The target was a gene transfer agent family protein from Hyphomicrobiales.

Target sequence: MINPHKGEVAFTADERRYVLHYSIDAICALEESAGKGFPALVQEMADPDKMSVSLLRKVLWAGLREHHPDLTLKDAGELILGAGGMVGLFPHIERAIAAAFPAATESGDARPQ

Starting antibody Fv, numbered sequentially along each chain: VH: QVQLQESGPGLVKPSETLSLTCTVSGFSISSDSLHWVRQAPGKGLEWLGVIFAGIFTNYNTPFTSRLTISVDTSKNQFSLKLSSVTAADTAVYYCARLSGDDYGHWGQGTLVTVSS VL: EIVLTQSPDFQSVTPKEKVTITCRASQSRDFLLHWYQQKPDQSPKLLIKHVSTLESGIPSRFSGSGSGTDFTLTINSLEAEDAATYYCQQSYFLKMTFGQGTKLEIK

Modelled complex:
């Protein structure tokens, strides 16, 4: 069971359940591993000429750290095929990153006065 | 239900800035990837760019110097500004929610004519 | 950069015929491929997502297939209402591309 209020997104790879969460600590770990700021990494992921399996596994590893602390960078790389490759992972990563940066608008915020 | 509606001036003078707003209902702007797509008369669909999580943008390469996409979360709206327009920017402009496993939510489109 | 090339650009068709539209990607990459129908003065309408998944409410005469660089939209028994322009569309992370379109007209 995932908790969307915590920014958690689950996916399945090889019939095993994994939970992504891009906390502040996860984002910092990703920036340290990749040697770049997170906004630049988002831009690289969106560029097919710059995106790499090396970057994808770092992004995946960073998002998995909280719920899967024993999972190594190599283990994250091995998950990629079982999760359906880049295409299978992009929707989950996209959703998990969006949950880390919620806009303030909720249904109750539309009040005029 | 999910709805998107474009609004803005239908006529813009050359060299000025084209400015459109998309008002969204039925979902939170911060939970999705929100796109602008245009279609010149008699031509195909052309992706302009996206705003993701309310703060990350990516623009199609020909538009990187002229295009800005932004959000107003208090109004549940996102906007397009395209600077230095010419007649070639005359098109129907669509806003769309194309994200995750949901690729079917488009606005009705609004025609913008660039003319003196 | 990925370019999607559709074939044919235009086809005049007879009702009840089988129609095949192809979409070729310039690079063999894992990406999400979708198909849209657009009628004059209307927004694009999603037909098929993820190569072969039929969108809810779309008639079963529409189907999609393909892998690698080659993808196909098939209309198994064309109806008059299917006269439209069809687009393939590739989704990548925060980026997308459309094919140039294929216009179907009724003979």
């Amino acid at each position: 069971m995932i908790n969307p209020h915590k920014g958690e997104v689950a996916f399945t790879a090889d019939e095993r359940r994994y939970v992504l969460h891009y906390s502040i600590d996860a984002i910092c770990a990703l920036e340290e591993s990749a040697g770049k700021g997170f906004p630049a990494l988002v831009q690289e992921m969106a560029d097919p000429d710059k995106m790499s399996v090396s970057l994808l596994r770092k992004v995946l590893w960073a998002g998995l750290r909280e719920h899967h602390p024993d999972l190594t960078l190599k283990d994250a790389g091995e998950l990629i095929l079982g999760a359906g490759g880049m295409v299978g992972l992009f929707p989950h990563i996209e959703r998990a990153i969006a949950a880390a940066f919620p806009a303030a608008t909720e249904s109750g915020d539309a009040r005029p006065q | 239900q999910v709805q998107l509606q474009e609004s803005g001036p239908g006529l813009v003078k050359p060299s000025e800035t084209l400015s459109l707003t998309c008002t969204v209902s039925g979902f939170s702007i911060s939970s999705d990837s929100l796109h602008w797509v245009r279609q010149a008369p008699g031509k195909g669909l052309e992706w302009l760019g996206v705003i993701f999580a309310g703060i990350f943008t990516n623009y199609n390469t020909p538009f990187t110097s002229r295009l800005t996409i932004s959000v107003d979360t208090s109004k549940n709206q996102f906007s397009l500004k395209l600077s230095s327009v010419t007649a070639a920017d005359t098109a129907v402009y669509y806003c769309a929610r194309l994200s995750g496993d949901d690729y079917g939510h488009w606005g009705q489109g609004t025609l913008v004519t660039v003319s003196s | 950069e990925i370019v999607l090339t559709q074939s044919p650009d235009f086809q005049s068709v007879t009702p009840k015929e089988k129609v095949t539209i192809t979409c070729r990607a310039s690079q063999s990459r894992d990406f999400l491929l979708h198909w849209y129908q657009q009628k004059p003065d209307q927004s694009p309408k999603l037909l098929i997502k993820h190569v072969s998944t039929l969108e809810s409410g779309i008639p079963s005469r529409f189907s999609g297939s393909g892998s690698g660089t080659d993808f196909t939209l098939t209309i198994n028994s064309l109806e008059a209402e299917d006269a439209a322009t069809y687009y393939c569309q590739q989704s990548y992370f925060l980026k997308m591309t459309f094919g140039q379109g294929t216009k179907l007209e009724i003979k």

All structures and binding outcomes here were predicted by computer, not measured.

The first variant changed light-chain leucine 33 to phenylalanine and lysine 95 to leucine. Only the lysine had steadily touched the target, at Pro48. The prediction was an improvement on the starting design, making this the template for further edits. Leu95 still lay against target Pro48, plausibly a better partner for a nonpolar ring, but Phe33 may have helped despite making no steady contact.

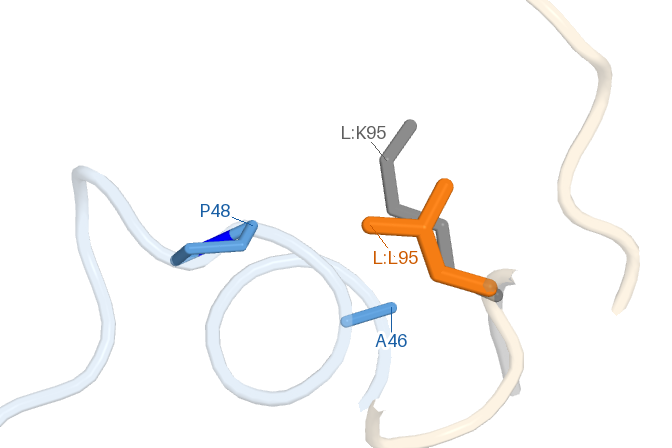
Light-chain lysine 95 (gray) to leucine (orange), with target Ala46 and Pro48 (blue). Throughout, dashed lines are the polar contacts of just the one model drawn; the discussion ignores those that don't recur across predictions.

Next came heavy-chain glycine 100 to leucine, where the backbone hydrogen-bonded to target Glu94. Relative to the template, this raised predicted affinity, and it was kept. Leu100 preserved the bond and packed against target Phe90, Pro91 and Glu94, probably covering surface that glycine left bare. The pose shifted, and heavy-chain Asp101 gained a salt bridge to target Arg95.

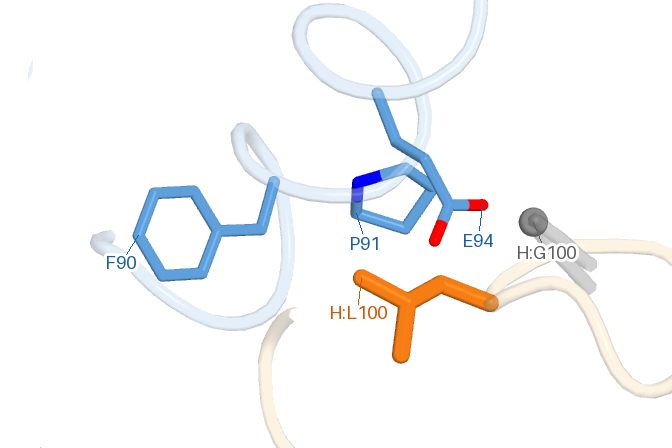
Heavy-chain glycine 100 to leucine, with target Phe90, Pro91 and Glu94.

Light-chain arginine 29 to tyrosine replaced a residue that hydrogen-bonded to the target's Pro48 backbone and formed a salt bridge with its Asp49. Modelled affinity held about steady, and the template stood. Tyr29 found no lasting contact, suggesting that the arginine's bonds were worth little overall.

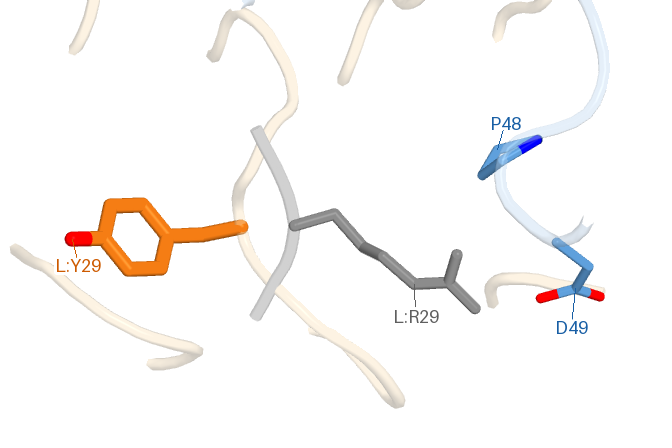
Light-chain arginine 29 to tyrosine, with target Pro48 and Asp49.

The same edit was then paired with heavy-chain aspartate 101 to glutamate. The aspartate had touched target Pro91 and Arg95, near the like-charged Glu94. The prediction was essentially no change, and neither edit was kept. Glu101 retained the salt bridge, so either acid apparently served, while Tyr29 now met target Pro48 and hydrogen-bonded to Asp49.

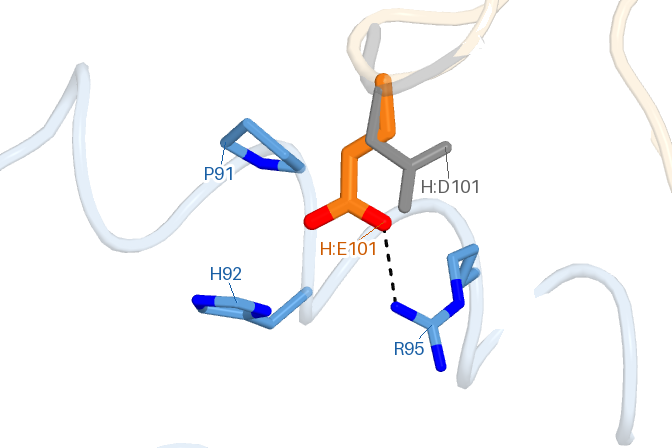
Heavy-chain aspartate 101 to glutamate, with target Pro91, His92 and Arg95.

Heavy-chain serine 99 to aspartate altered a residue that only grazed target Glu94. Against the template, it lowered predicted affinity and was set aside. Asp99 put a negative charge beside that glutamate, presumably a repulsion with nothing to offset it.

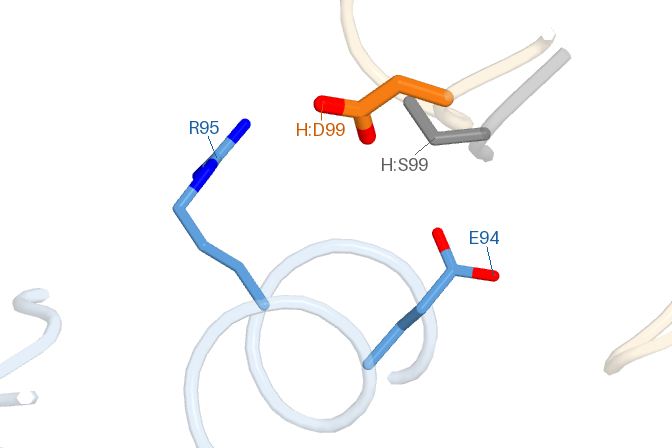
Heavy-chain serine 99 to aspartate, with target Glu94 and Arg95.

Another variant combined heavy-chain serine 99 to aspartate with aspartate 101 to glutamate, at the positions facing target Glu94 and Arg95. Computed affinity fell below the template's. Glu101 kept its salt bridge but left target Pro91, and the likely repulsion at Asp99 remained.

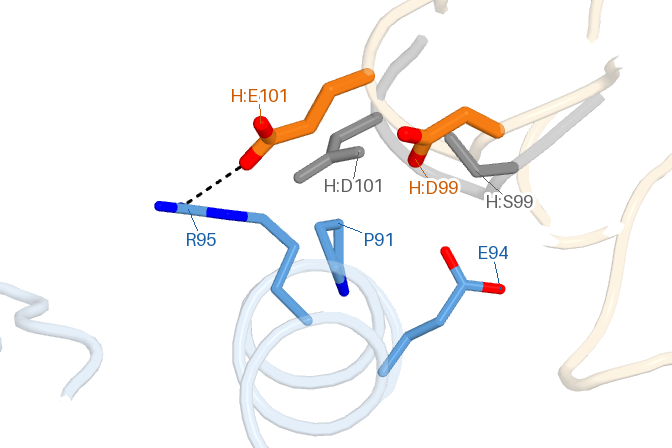
Heavy-chain serine 99 to aspartate and aspartate 101 to glutamate, with target Pro91, Glu94 and Arg95.

Heavy-chain serine 99 to aspartate was also tried with light-chain arginine 29 to valine, replacing the partner of target Pro48 and Asp49. The result was a large predicted regression. Asp99 again sat by target Glu94, and Val29 merely brushed Pro48. Valine's short, nonpolar side chain may have compounded the charge problem by forfeiting the arginine's bonds.

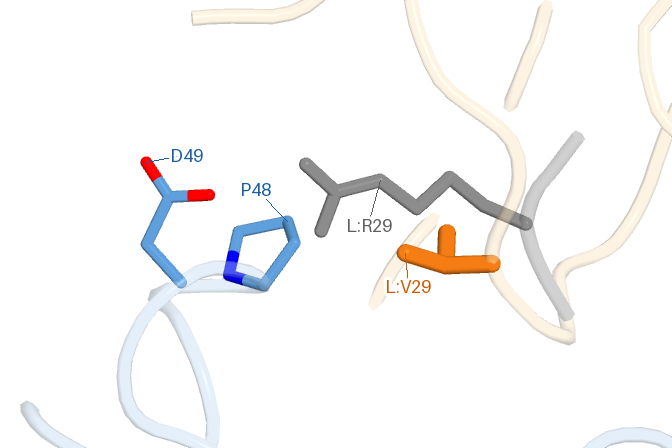
Light-chain arginine 29 to valine, with target Pro48 and Asp49.

Light-chain tyrosine 92 to methionine and phenylalanine 93 to isoleucine came together. Tyr92 had hydrogen-bonded to the target's Met45 backbone and touched Ala46, Pro48, Met86 and Phe90, while Phe93 spanned target Val42, Met45, Ala46, Phe90 and Glu94. Compared with the template, the pair sharply lowered expected affinity. Met92 reached only target Met51 and Phe90, and Ile93 only Phe90 and Glu94. The rings probably filled this largely hydrophobic patch better.

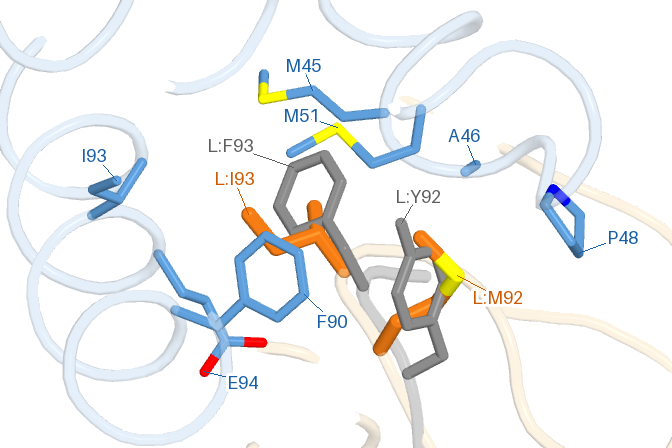
Light-chain tyrosine 92 to methionine and phenylalanine 93 to isoleucine, with target Met45, Ala46, Pro48, Met51, Phe90 and Glu94.

Light-chain aspartate 30 to glycine, at a glancing contact with target Val87, was joined to heavy-chain serine 99 to aspartate. Predicted affinity fell. Gly30 only skimmed target Met86 and Val87, and the nearness of Asp99 to target Glu94 could explain the loss by itself.

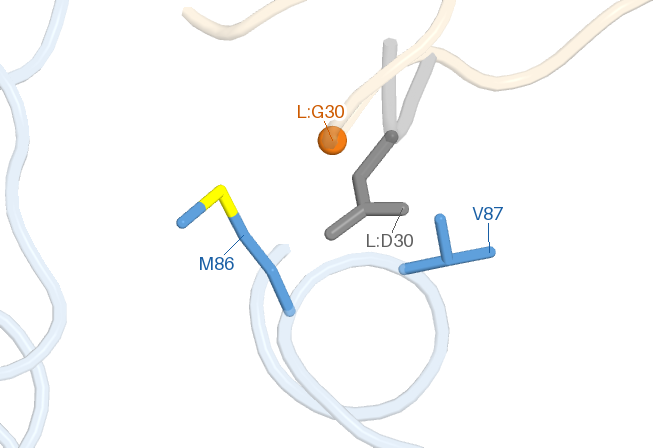
Light-chain aspartate 30 to glycine, with target Met86 and Val87.

Heavy-chain phenylalanine 52 to isoleucine and isoleucine 55 to tyrosine followed. Phe52 had rested on target Glu94, Ile97 and Ala98, and Ile55 on target Phe101. The prediction was a large step back from the template. Both replacements kept those partners, but the pose moved and heavy-chain Leu100 lost its backbone bond to target Glu94. Side-chain shape may have mattered, though neither edit could be blamed separately.

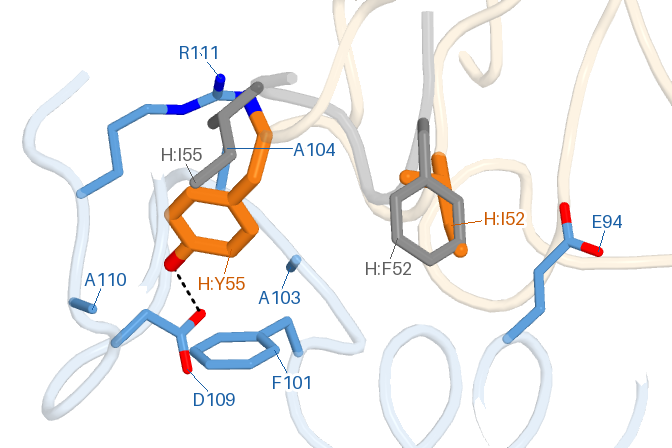
Heavy-chain phenylalanine 52 to isoleucine and isoleucine 55 to tyrosine, with target residues including Glu94, Phe101 and Ala103.

A broader variant took heavy-chain serine 33 to alanine, serine 99 to aspartate and glycine 104 to proline, plus light-chain methionine 96 to threonine. Ser33 had hydrogen-bonded to target Glu94, whereas Gly104 and Met96 had no steady target contact. Together the edits lowered modelled affinity. Target Glu94 lost its bonds to heavy-chain positions 33 and 100 and acquired Asp99 as a neighbour, probably a poor exchange for a carboxylate.

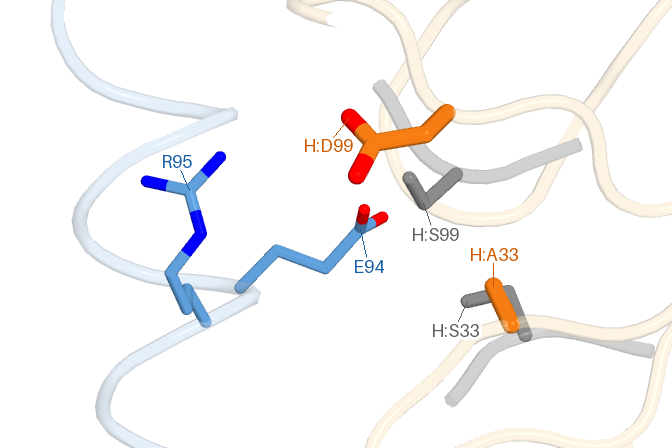
Heavy-chain serine 33 to alanine and serine 99 to aspartate, with target Glu94 and Arg95.

Heavy-chain isoleucine 55 to threonine and leucine 100 to histidine replaced one residue lying on target Phe101 and another on Phe90, Pro91 and Glu94. Expected affinity dropped, leaving the template unchanged. Thr55 made no steady contact, and His100 touched target Pro91 and Arg95 but lost the backbone bond. One or both sites likely preferred a nonpolar side chain.

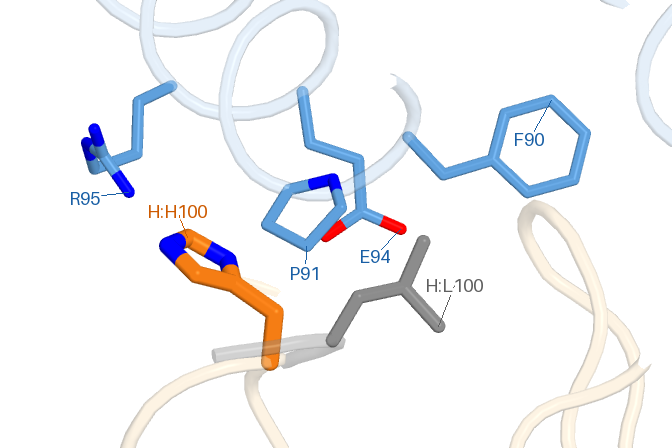
Heavy-chain leucine 100 to histidine, with target Phe90, Pro91, Glu94 and Arg95.

Heavy-chain isoleucine 29 to valine, aspartate 32 to asparagine and serine 99 to aspartate were then combined with light-chain arginine 29 to tyrosine. Ile29 had made no steady contact, and Asp32 had just reached target Ala98. This was a predicted improvement and became the template, with all four edits.

Asn32 hydrogen-bonded to target Arg95, and Asp99, though still near target Glu94, now formed a salt bridge with that arginine. Removing the charge at position 32 may have let the loops accommodate an acid at 99, but no variant isolated that edit. Light-chain Tyr29 engaged target Pro48 and Asp49, heavy-chain Val29 stayed out of contact, and heavy-chain Arg97 came near the like-charged target Arg95.

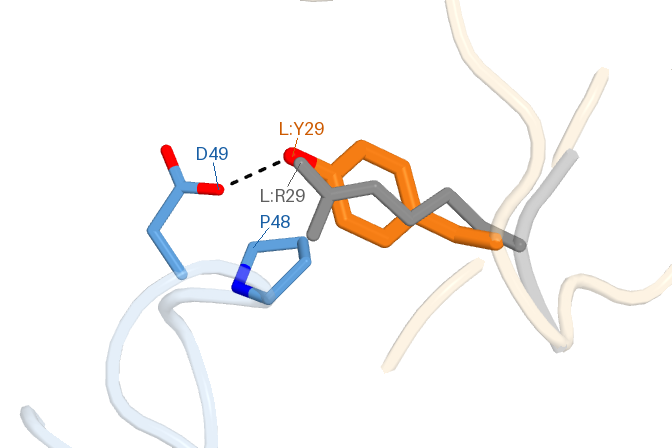
Light-chain arginine 29 to tyrosine, with target Pro48 and Asp49.

Light-chain phenylalanine 93 to isoleucine was next made alone, where the ring touched target Val42, Met45, Ala46, Phe90 and Glu94. With the new template as baseline, it greatly lowered predicted affinity. Ile93 kept only target Phe90, and heavy-chain Asn32 lost its hydrogen bond. The smaller, branched side chain apparently could not bridge the two target helices.

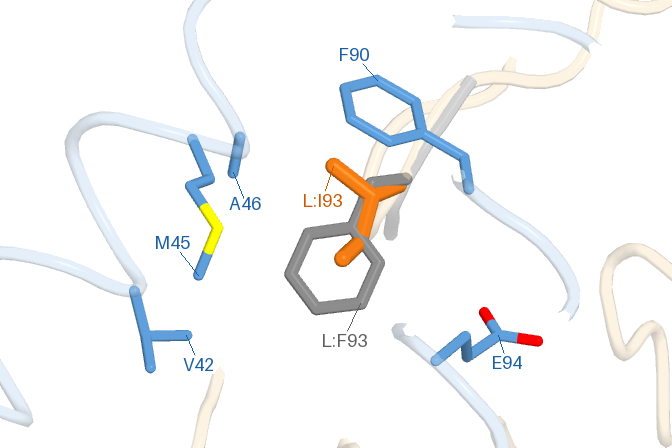
Light-chain phenylalanine 93 to isoleucine, with target Val42, Met45, Ala46, Phe90 and Glu94.

Heavy-chain serine 33 to alanine, at the bond to target Glu94, accompanied light-chain tyrosine 29 to valine, aspartate 30 to glycine and phenylalanine 31 to tyrosine. Both rings had rested on target Pro48, and in this template Asp30 hydrogen-bonded to the backbone of target Met86 and Val87. Computed affinity fell steeply. Tyr31 lay on target Val87 and Gly88 instead, while Ala33, Val29 and Gly30 kept only faint contacts, and heavy-chain Asn32 let go of target Arg95. Several losses probably added up.

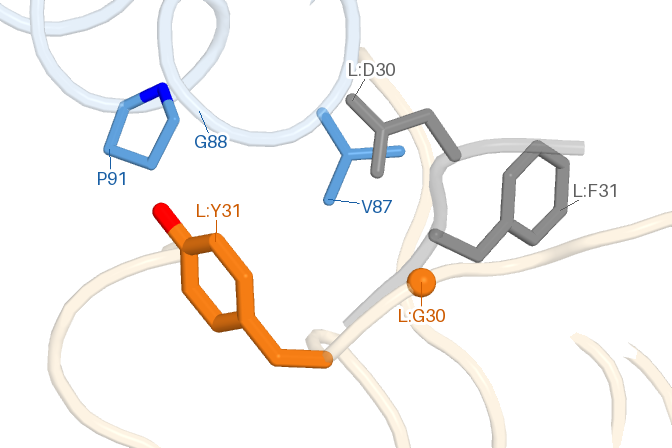
Light-chain phenylalanine 31 to tyrosine and aspartate 30 to glycine, with target Val87, Gly88 and Pro91, the old binder laid onto the new pose.

The best design, predicted to bind far better than the start, carried heavy-chain Val29, Asn32, Asp99 and Leu100 with light-chain Tyr29, Phe33 and Leu95.

Its sequence: VH: QVQLQESGPGLVKPSETLSLTCTVSGFSVSSNSLHWVRQAPGKGLEWLGVIFAGIFTNYNTPFTSRLTISVDTSKNQFSLKLSSVTAADTAVYYCARLDLDDYGHWGQGTLVTVSS VL: EIVLTQSPDFQSVTPKEKVTITCRASQSYDFLFHWYQQKPDQSPKLLIKHVSTLESGIPSRFSGSGSGTDFTLTINSLEAEDAATYYCQQSYFLLMTFGQGTKLEIK

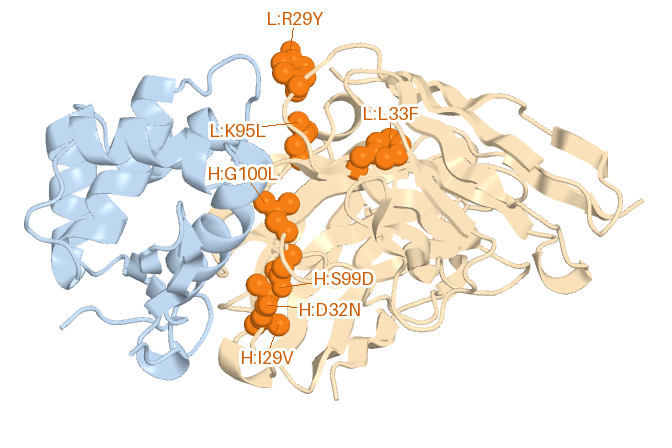
The final complex, with the target pale blue, the binder pale orange and side chains that differ from the start as orange spheres.

The predictions favored broad nonpolar coverage of the target's helices. The clearest cases were an aromatic ring at light-chain 93 and a leucine at heavy-chain 100, both reaching target Phe90. Combined edits also supported light-chain Tyr92 and Leu95 around target Pro48, and heavy-chain Phe52 and Ile55 along the target stretch from Ile97 to Phe101. Heavy-chain Phe56 packed widely but was never varied.

Around target Glu94 and Arg95, they favored neutral hydrogen bonders at heavy-chain 32 and 33, with an acid at 101. An acid at heavy-chain 99 featured in a gain only when it also paired with target Arg95. They disfavored an uncompensated negative charge beside target Glu94, and variants that traded contacting rings for aliphatic side chains, made the nonpolar contacts polar, or trimmed away the hydrogen bonders at light-chain 29 and 30.